# Designing a minibinder against an E2/UBC family protein

The target, an E2/UBC family protein from Actinomycetota, presented a surface built from two helices and the loops around them. Small and nonpolar side chains lay near its middle, with polar and charged groups toward the rim. A 66-residue minibinder covered this patch with its strands and reached the edges with its loops.

Target sequence: MTDDNLVEYLRGLGLSVEAMQDSGLAPYIVVRNVEVPQGTLAGRICDVAIARCPSVPYVCPPAIHTRPALVEMDMAGPLKTQASSLGAEWQYWSRRFDRAATPQLIWAHVLSVLSEV

Starting binder: RAERISEEEARSIMRNLEPAVVYRFSDSGGPGSIVIAIVETEDYQYLLIYDEKTKEFFLQRTRRRR

Computed backbone of the complex, before any changes:
């Protein structure tokens, strides 16, 4: 599984997927206009960014980022949120992904993180 | 956003379509209350969502762009 497979999968769902780099020039995939499907944030629209993995084998990203911030920053709390290196409008969620990656698993993880709020 | 469906409808979807993924976030530090099944056909992706706290099922259908 590669970053290109993930991008292709997300675009196949009709999502807008773009490239972005943080201030340190690390590459990211940005998925625009994601709608949270369920939970306290249901119906909210946000952009989601995840780090690209150019290596083989694929390594899951350590976190997700959202624009805008959706919840209070609380790294000690259950959501593990903090400021993002992607810029002032972004929120970092330190919710680890602990299984071998497929595009479906990555996407389910993203939606689950946002839906469990 | 996903729409609420009955347990009977949810069971019918799972019985008639094989899920690509069933994902449960089990992080001991997180809220840990949502199960997501992704079910894909040629034309659609279905998100079948179960809220373990309320015992409610939800469904979101997205038309695939292929």
């Amino acid at each position: 599984m590669t970053d290109d497979n993930l991008v292709e999968y997300l675009r196949g769902l009709g999502l807008s997927v773009e490239a972005m780099q943080d201030s340190g020039l690390a590459p990211y995939i940005v998925v625009r206009n994601v709608e949270v499907p369920q939970g306290t944030l249901a119906g909210r629209i946000c952009d989601v960014a995840i780090a690209r993995c150019p290596s083989v084998p694929y390594v899951c990203p350590p976190a997700i980022h959202t624009r805008p911030a959706l919840v209070e920053m609380d790294m000690a709390g259950p959501l593990k949120t903090q400021a993002s290196s992607l810029g002032a409008e972004w929120q970092y969620w330190s919710r680890r992904f602990d299984r071998a990656a497929t595009p479906q698993l990555i996407w389910a993880h993203v939606l689950s993180v946002l839906s469990e709020v | 956003r996903a729409e609420r469906i009955s347990e009977e409808e949810a069971r019918s979807i799972m019985r008639n379509l094989e899920p690509a993924v069933v994902y449960r976030f089990s992080d001991s530090g997180g809220p840990g209350s949502i199960v997501i099944a992704i079910v894909e056909t040629e034309d659609y992706q279905y998100l079948l969502i179960y809220d373990e706290k309320t015992k409610e099922f939800f469904l979101q259908r997205t038309r695939r762009r292929r």

The structures here were computed rather than measured, so every effect on binding is a prediction too. A script chose the swaps, applying each set to the parent sequence, meaning the best binder up to that point. Target residues are labelled as such, and all others belong to the binder.

1. The first variant combined P31A and L47F. Loop residue P31 had rested against target L79 and E116, and L47, on strand 3, against target L111. With these swaps, the model suggested, the binder might well bind far less avidly. A31 lost the proline's contacts, while F47 kept target L111 and added W107. E40 also lost its hydrogen bond to target Y9, so the larger ring may have displaced its neighbours.

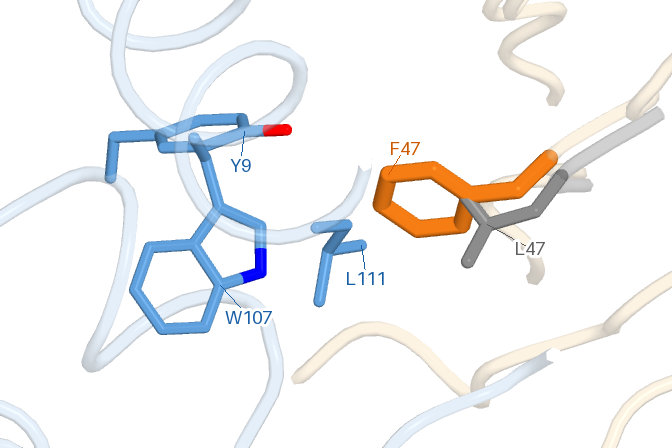
L47F beside target Y9, W107 and L111, with the old side chain in gray, the new one in orange and target residues in blue. Dashes in these pictures mark polar contacts in a single prediction; the description keeps to bonds found in a majority of the models.

2. Y23E came with P31T. On strand 1, Y23 had lain against target R99, A108, H109 and S112, hydrogen-bonding to the histidine, while P31 met target L79 and E116. This variant's predicted grip was looser than before. E23 formed a salt bridge with target R99 and touched L105, but T31 only grazed target E116. The new charge pair probably could not repay the lost ring contacts.

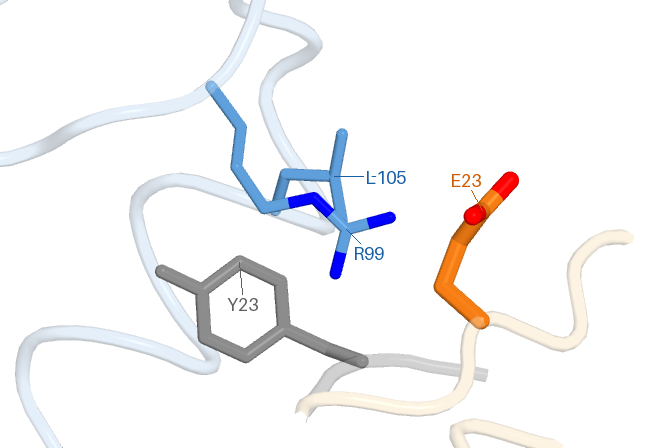
Y23E with target R99 and L105, the old binder laid onto the new pose.

3. Next were A2F, F25S, G30Q and I34S. A2 had shared a backbone hydrogen bond with target P37, F25 had covered target R95, H109, S112 and E116, G30 had skimmed target P78 and R95, and I34 had leaned on target E116. With these swaps, predicted binding weakened sharply. Q30 and S34 gained hydrogen bonds to target R95 and E116 respectively, but F2 lost the backbone bond and S25 hardly reached the surface. Trading large nonpolar groups for serines likely left too little buried.

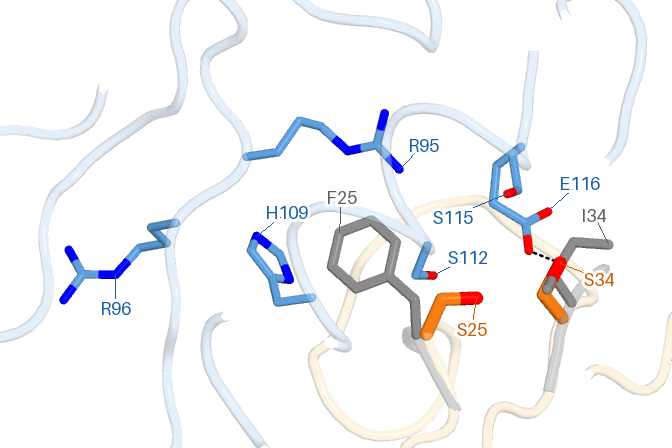
F25S and I34S with target R95, R96, H109, S112, S115 and E116.

4. This variant carried F25Y, E40Q, Q45F and F58S. F25 had sat by target R95 and H109, and F58 against target Q38. Both E40 and Q45 had hydrogen-bonded to target Y9, with E40 also bonding to target Q104. The computed affinity declined steeply. The model could not place the binder with any certainty, leaving no contacts to explain the drop.

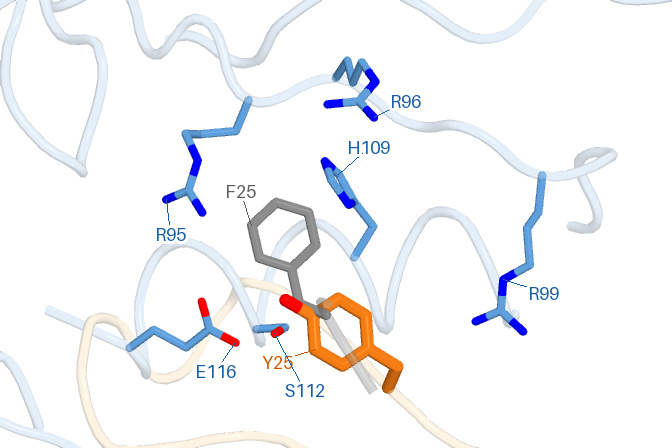
F25Y laid onto the parent's pose, near target R95, H109, S112 and E116.

5. V22D, G29F, D51T and Q60W altered the fringe. V22, G29 and Q60 had only brushed target R99, P78 and P37 respectively, and D51 had no lasting partner. Per the model, the swaps probably impaired recognition severely. No reliable binding arrangement emerged. Losing a strand-friendly valine or a flexible loop glycine may have disturbed the binder's own shape.

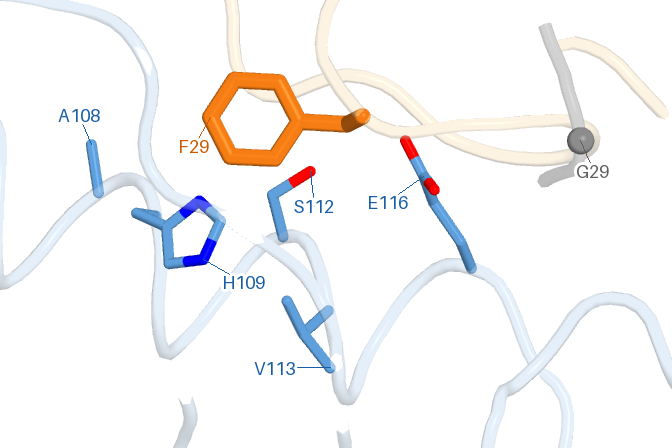
G29F laid onto the parent's pose, near target A108, H109, S112, V113 and E116.

6. I34M, L47H, I49L and Q60R spanned strands 2 to 4. I34 had touched target E116, L47 target L111, and I49 target P37 and Q38, while Q60 just reached that proline. With this set, the binder was expected to bind much less avidly. Its position on the target was unresolved. A polar histidine facing a leucine is one plausible cause, though no swap was tested alone.

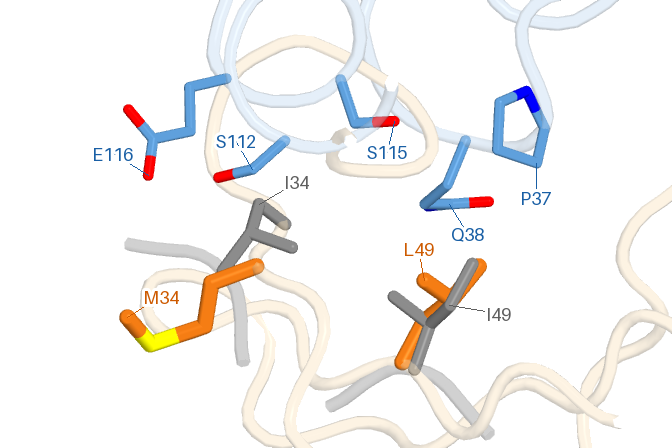
I34M and I49L laid onto the parent's pose, with target P37, Q38, S112, S115 and E116.

7. R1M joined Y23K, F25E and E40D. R1 had touched target A42 and bonded through its backbone to target E35, both aromatic rings had met target H109, and E40 had bridged target Y9 and Q104. The variant's modelled grip was looser than the parent's. M1 kept the arginine's contacts and added target G43, and D40 retained the hydrogen bonds. K23 and E25, however, found no stable partners, making the missing rings the likeliest explanation.

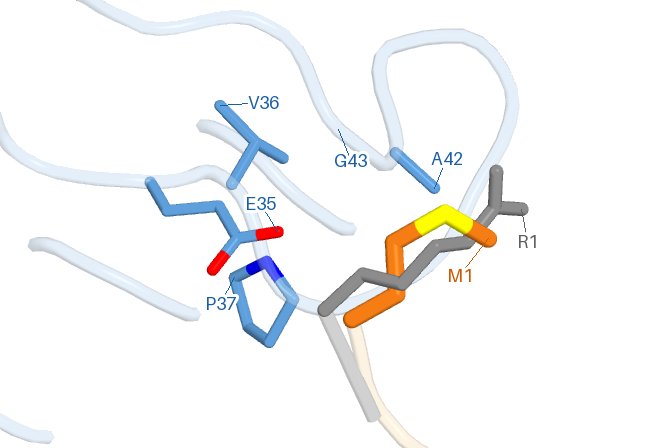
R1M beside target E35, V36, P37, A42 and G43.

8. Y23E returned with D27K, F58W and R64Q. Y23 had bonded to target H109, D27 had formed a salt bridge with target R95, F58 had met target Q38, and R64 had grazed target G12 and L13. With these swaps, computed binding weakened greatly. The pose was too uncertain to interpret, although removing the tyrosine and putting lysine near an arginine could both have hurt.

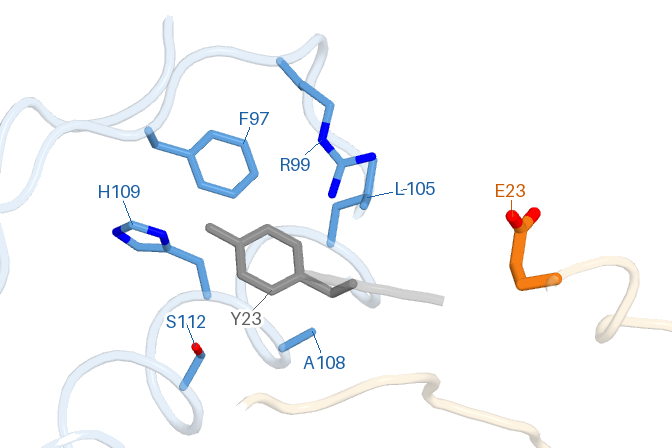
Y23E laid onto the parent's pose, among target F97, R99, L105, A108, H109 and S112.

9. R1F and G32L put nonpolar side chains into loops. R1 had contacted target E35 and A42, whereas G32 had scarcely met target E116. For this variant, predicted affinity declined markedly. F1 added target P37 and G43, and L32 settled against target E116, but E40 lost its hydrogen bond to target Q104. These contacts hardly explain so large a fall; perhaps the loop needed glycine's flexibility.

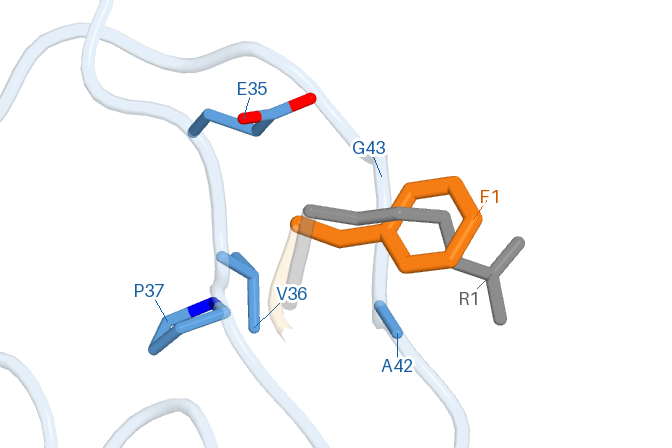
R1F beside target E35, V36, P37, A42 and G43.

10. Q45S was paired with R65K. Q45 had bonded to target Y9 and touched L13, while R65 had lain along target G12 and G14. Per the model, the pair probably left recognition about intact, and the parent sequence was retained. S45 made only glancing contact, suggesting that the glutamine's bond was dispensable here. K65 preserved a backbone-to-backbone hydrogen bond with target G12, which needs no particular side chain.

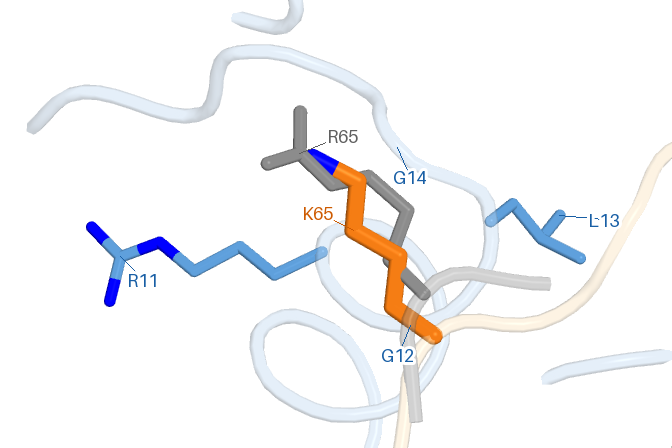
R65K with target R11, G12, L13 and G14.

11. R1M reappeared with I5V, S33N and I36V. R1 had met target E35 and A42, I5 had no regular contact, S33 had brushed target E116, and I36 had pressed on target L111 and S112. By prediction, this binder might well bind more avidly, and it became the parent sequence. M1 added target G43, N33 made a backbone hydrogen bond to target E116, and V36 sat against target A108 and S112, while V5 stayed uninvolved. A closer fit at several sites may have helped, but the credit cannot be divided.

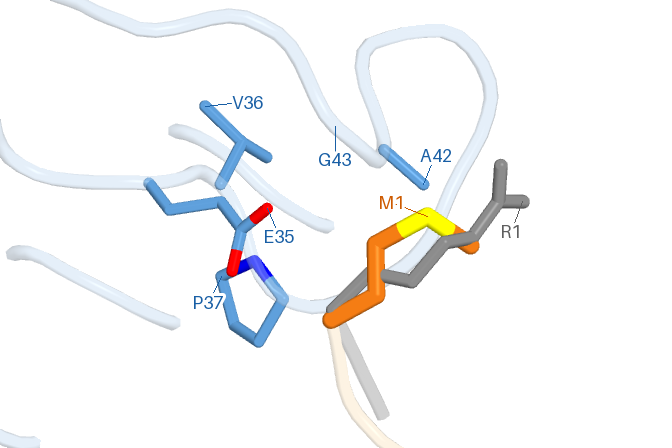
R1M with target E35, V36, P37, A42 and G43.

12. Y23E and F25E replaced two rings with acids. In the new parent, Y23 had covered target L105, A108, H109 and S112, and F25 target R95, H109 and E116. The variant's computed grip was far looser than before. Both glutamates still touched target H109, and E25 hydrogen-bonded to it. Charged groups are costly to strip of water, so they were probably poor substitutes for broad aromatic faces.

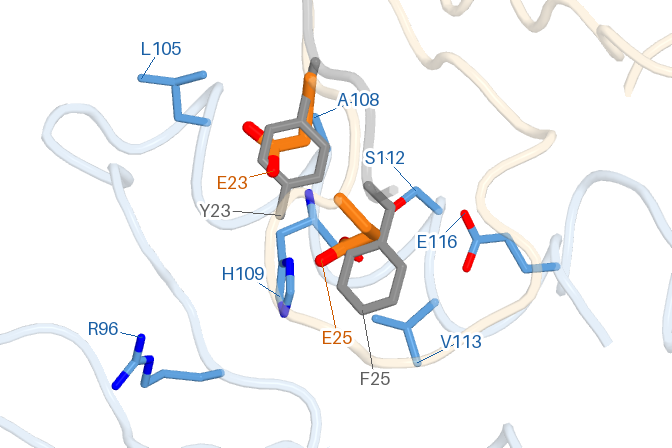
Y23E and F25E with target R96, L105, A108, H109, S112 and E116.

13. F25E was then combined with S28T, E40D and F58D. F25 had touched target R95, H109 and E116, S28 had skimmed target R96, E40 had bonded to target Y9 and Q104, and F58 had rested on target Q38. With these swaps, modelled binding weakened substantially. E25 gained a salt bridge to target R95 but sat near the like charge of target E116. T28 met target R96, D58 shifted to target P37, D40 lost the hydrogen bonds, and M1 came away from the surface. Repulsion and lost anchors likely outweighed the gains.

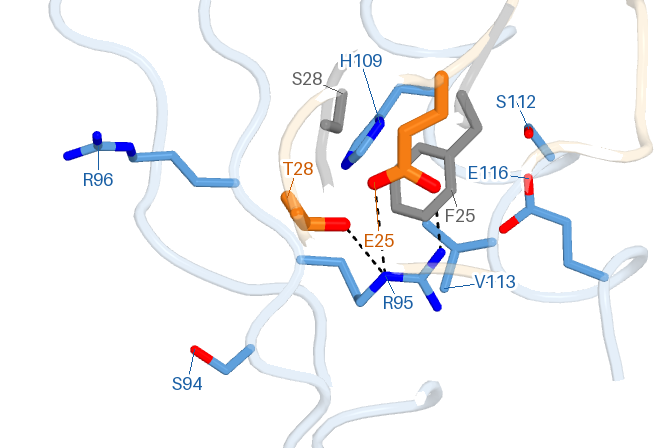
F25E and S28T with target R95, R96, H109, S112 and E116.

14. F25Y and F58Y each added a hydroxyl to a ring. F25 had contacted target R95, H109 and E116, and F58 target Q38. The predicted affinity held roughly steady, and the parent sequence stayed. Y25 kept target R95 and H109 but not E116, while Y58 added a hydrogen bond to target Q38. Keeping the rings seemed to matter more than the hydroxyls.

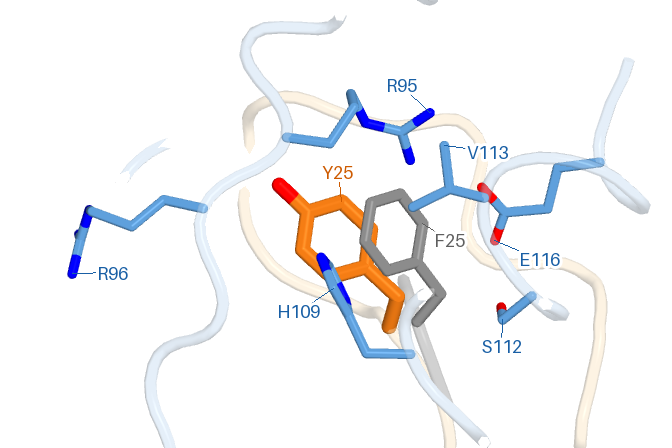
F25Y with target R95, R96, H109, S112, V113 and E116.

15. V36I, I38W, E40N and L47M changed the central strands. V36 had touched target A108 and S112, I38 target Q104 and A108, E40 target Y9 and Q104, and L47 target P37 and L111. Per the model, the set probably impaired recognition badly. No trustworthy pose was found. Isoleucine had fitted at position 36 before, so tryptophan crowding the target helix is a more natural suspect, though unproven.

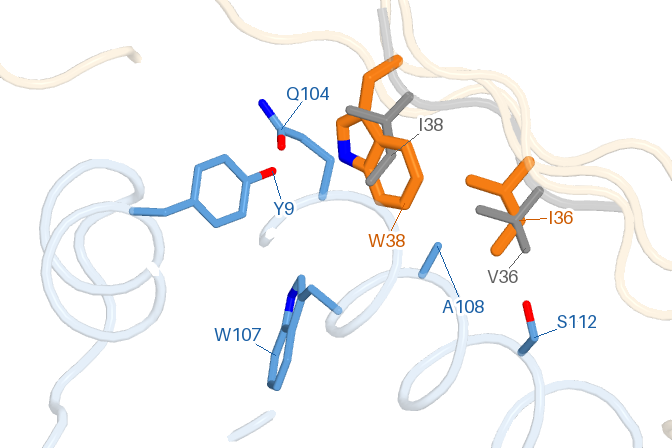
I38W and V36I laid onto the parent's pose, with target Y9, Q104, W107, A108 and S112.

16. A20V came with R24Q. A20, on strand 1, had only just reached target Q104, and loop residue R24 had no consistent contact. With this pair, the binder was predicted to bind more avidly, and both swaps entered the parent sequence. V20 now nestled against target Q104, while Q24 remained off the interface. Valine suits strands and plausibly filled a small gap, but an indirect effect of R24Q cannot be excluded.

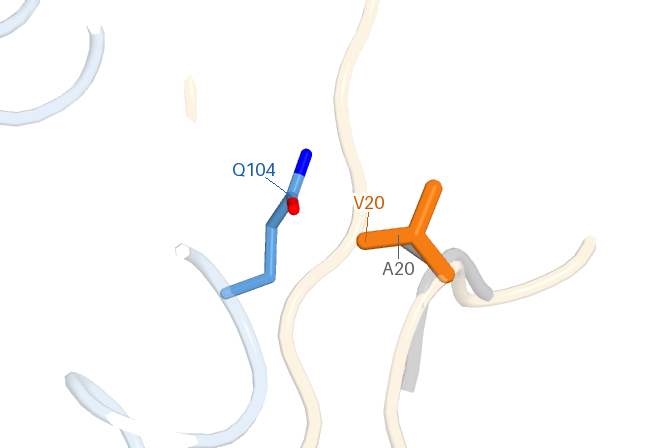
A20V beside target Q104.

17. Y23E and E40D were tried together. Y23 had lain along the target helix from L105 to S112, and E40 had bonded to target Y9 and Q104. The variant's expected grip was looser than before. D40 kept those bonds and Q24 gained one to target H109, but E23 disengaged and V21 lost target Q104 and L105. Losing the tyrosine again looked like the main cost.

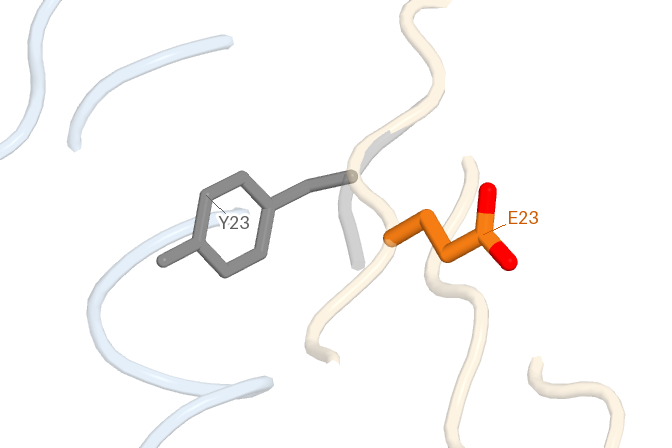
Y23E with the old binder laid onto the new pose and no target residue close enough to draw.

18. V21P, F25Y, Q45E and L47V followed. V21 had touched target Q104 and L105, F25 target R95 and H109, Q45 target Y9 and L13, and L47 target P37 and L111. With these swaps, predicted binding weakened sharply. P21 and Y25 made only faint contact, E45 lost target Y9, V47 lost target P37, and Y23 no longer bonded to target H109. Proline lacks the backbone NH used in strand pairing and may have distorted strand 1.

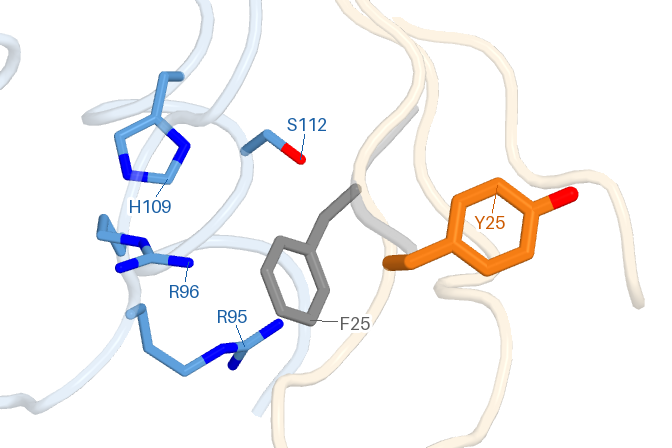
F25Y with target R95, R96, H109 and S112.

The best design overall was variant 16, carrying R1M, I5V, A20V, R24Q, S33N and I36V. It was predicted to bind far better than the starting binder, with a confidently modelled interface.

Final binder: MAERVSEEEARSIMRNLEPVVVYQFSDSGGPGNIVVAIVETEDYQYLLIYDEKTKEFFLQRTRRRR

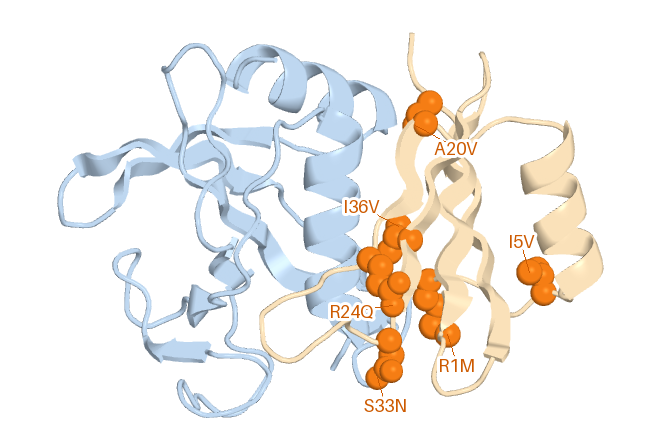
The final complex, with the target in pale blue, the binder in pale orange and side chains that differ from the start as orange spheres.

For this target, the predictions favored aromatic rings around target H109: tyrosine at binder position 23, and phenylalanine at 25, where tyrosine was tolerated in one setting. They also favored compact nonpolar side chains along the target helix from Q104 to E116, supplied by V20, V21, I34, V36, I38 and L47. I49 and an aromatic residue at 58, phenylalanine or tyrosine, covered the target loop at P37 and Q38.

Hydrogen bonds secured the modelled rim. E40 reached target Y9 and Q104, which the shorter aspartate managed less consistently, and N33 and the I34 backbone held target E116. Backbone bonds from M1, A2 and R65 tied the binder's ends to target E35, P37 and G12 respectively.

Because swaps always came in groups, the warnings are inferences. The predictions went against variants with charges in place of the rings, proline in strand 1, great bulk at 38, a replacement for L47, or larger residues at the loop glycines. They favored keeping the aromatic and nonpolar centre and making modest adjustments to its fit.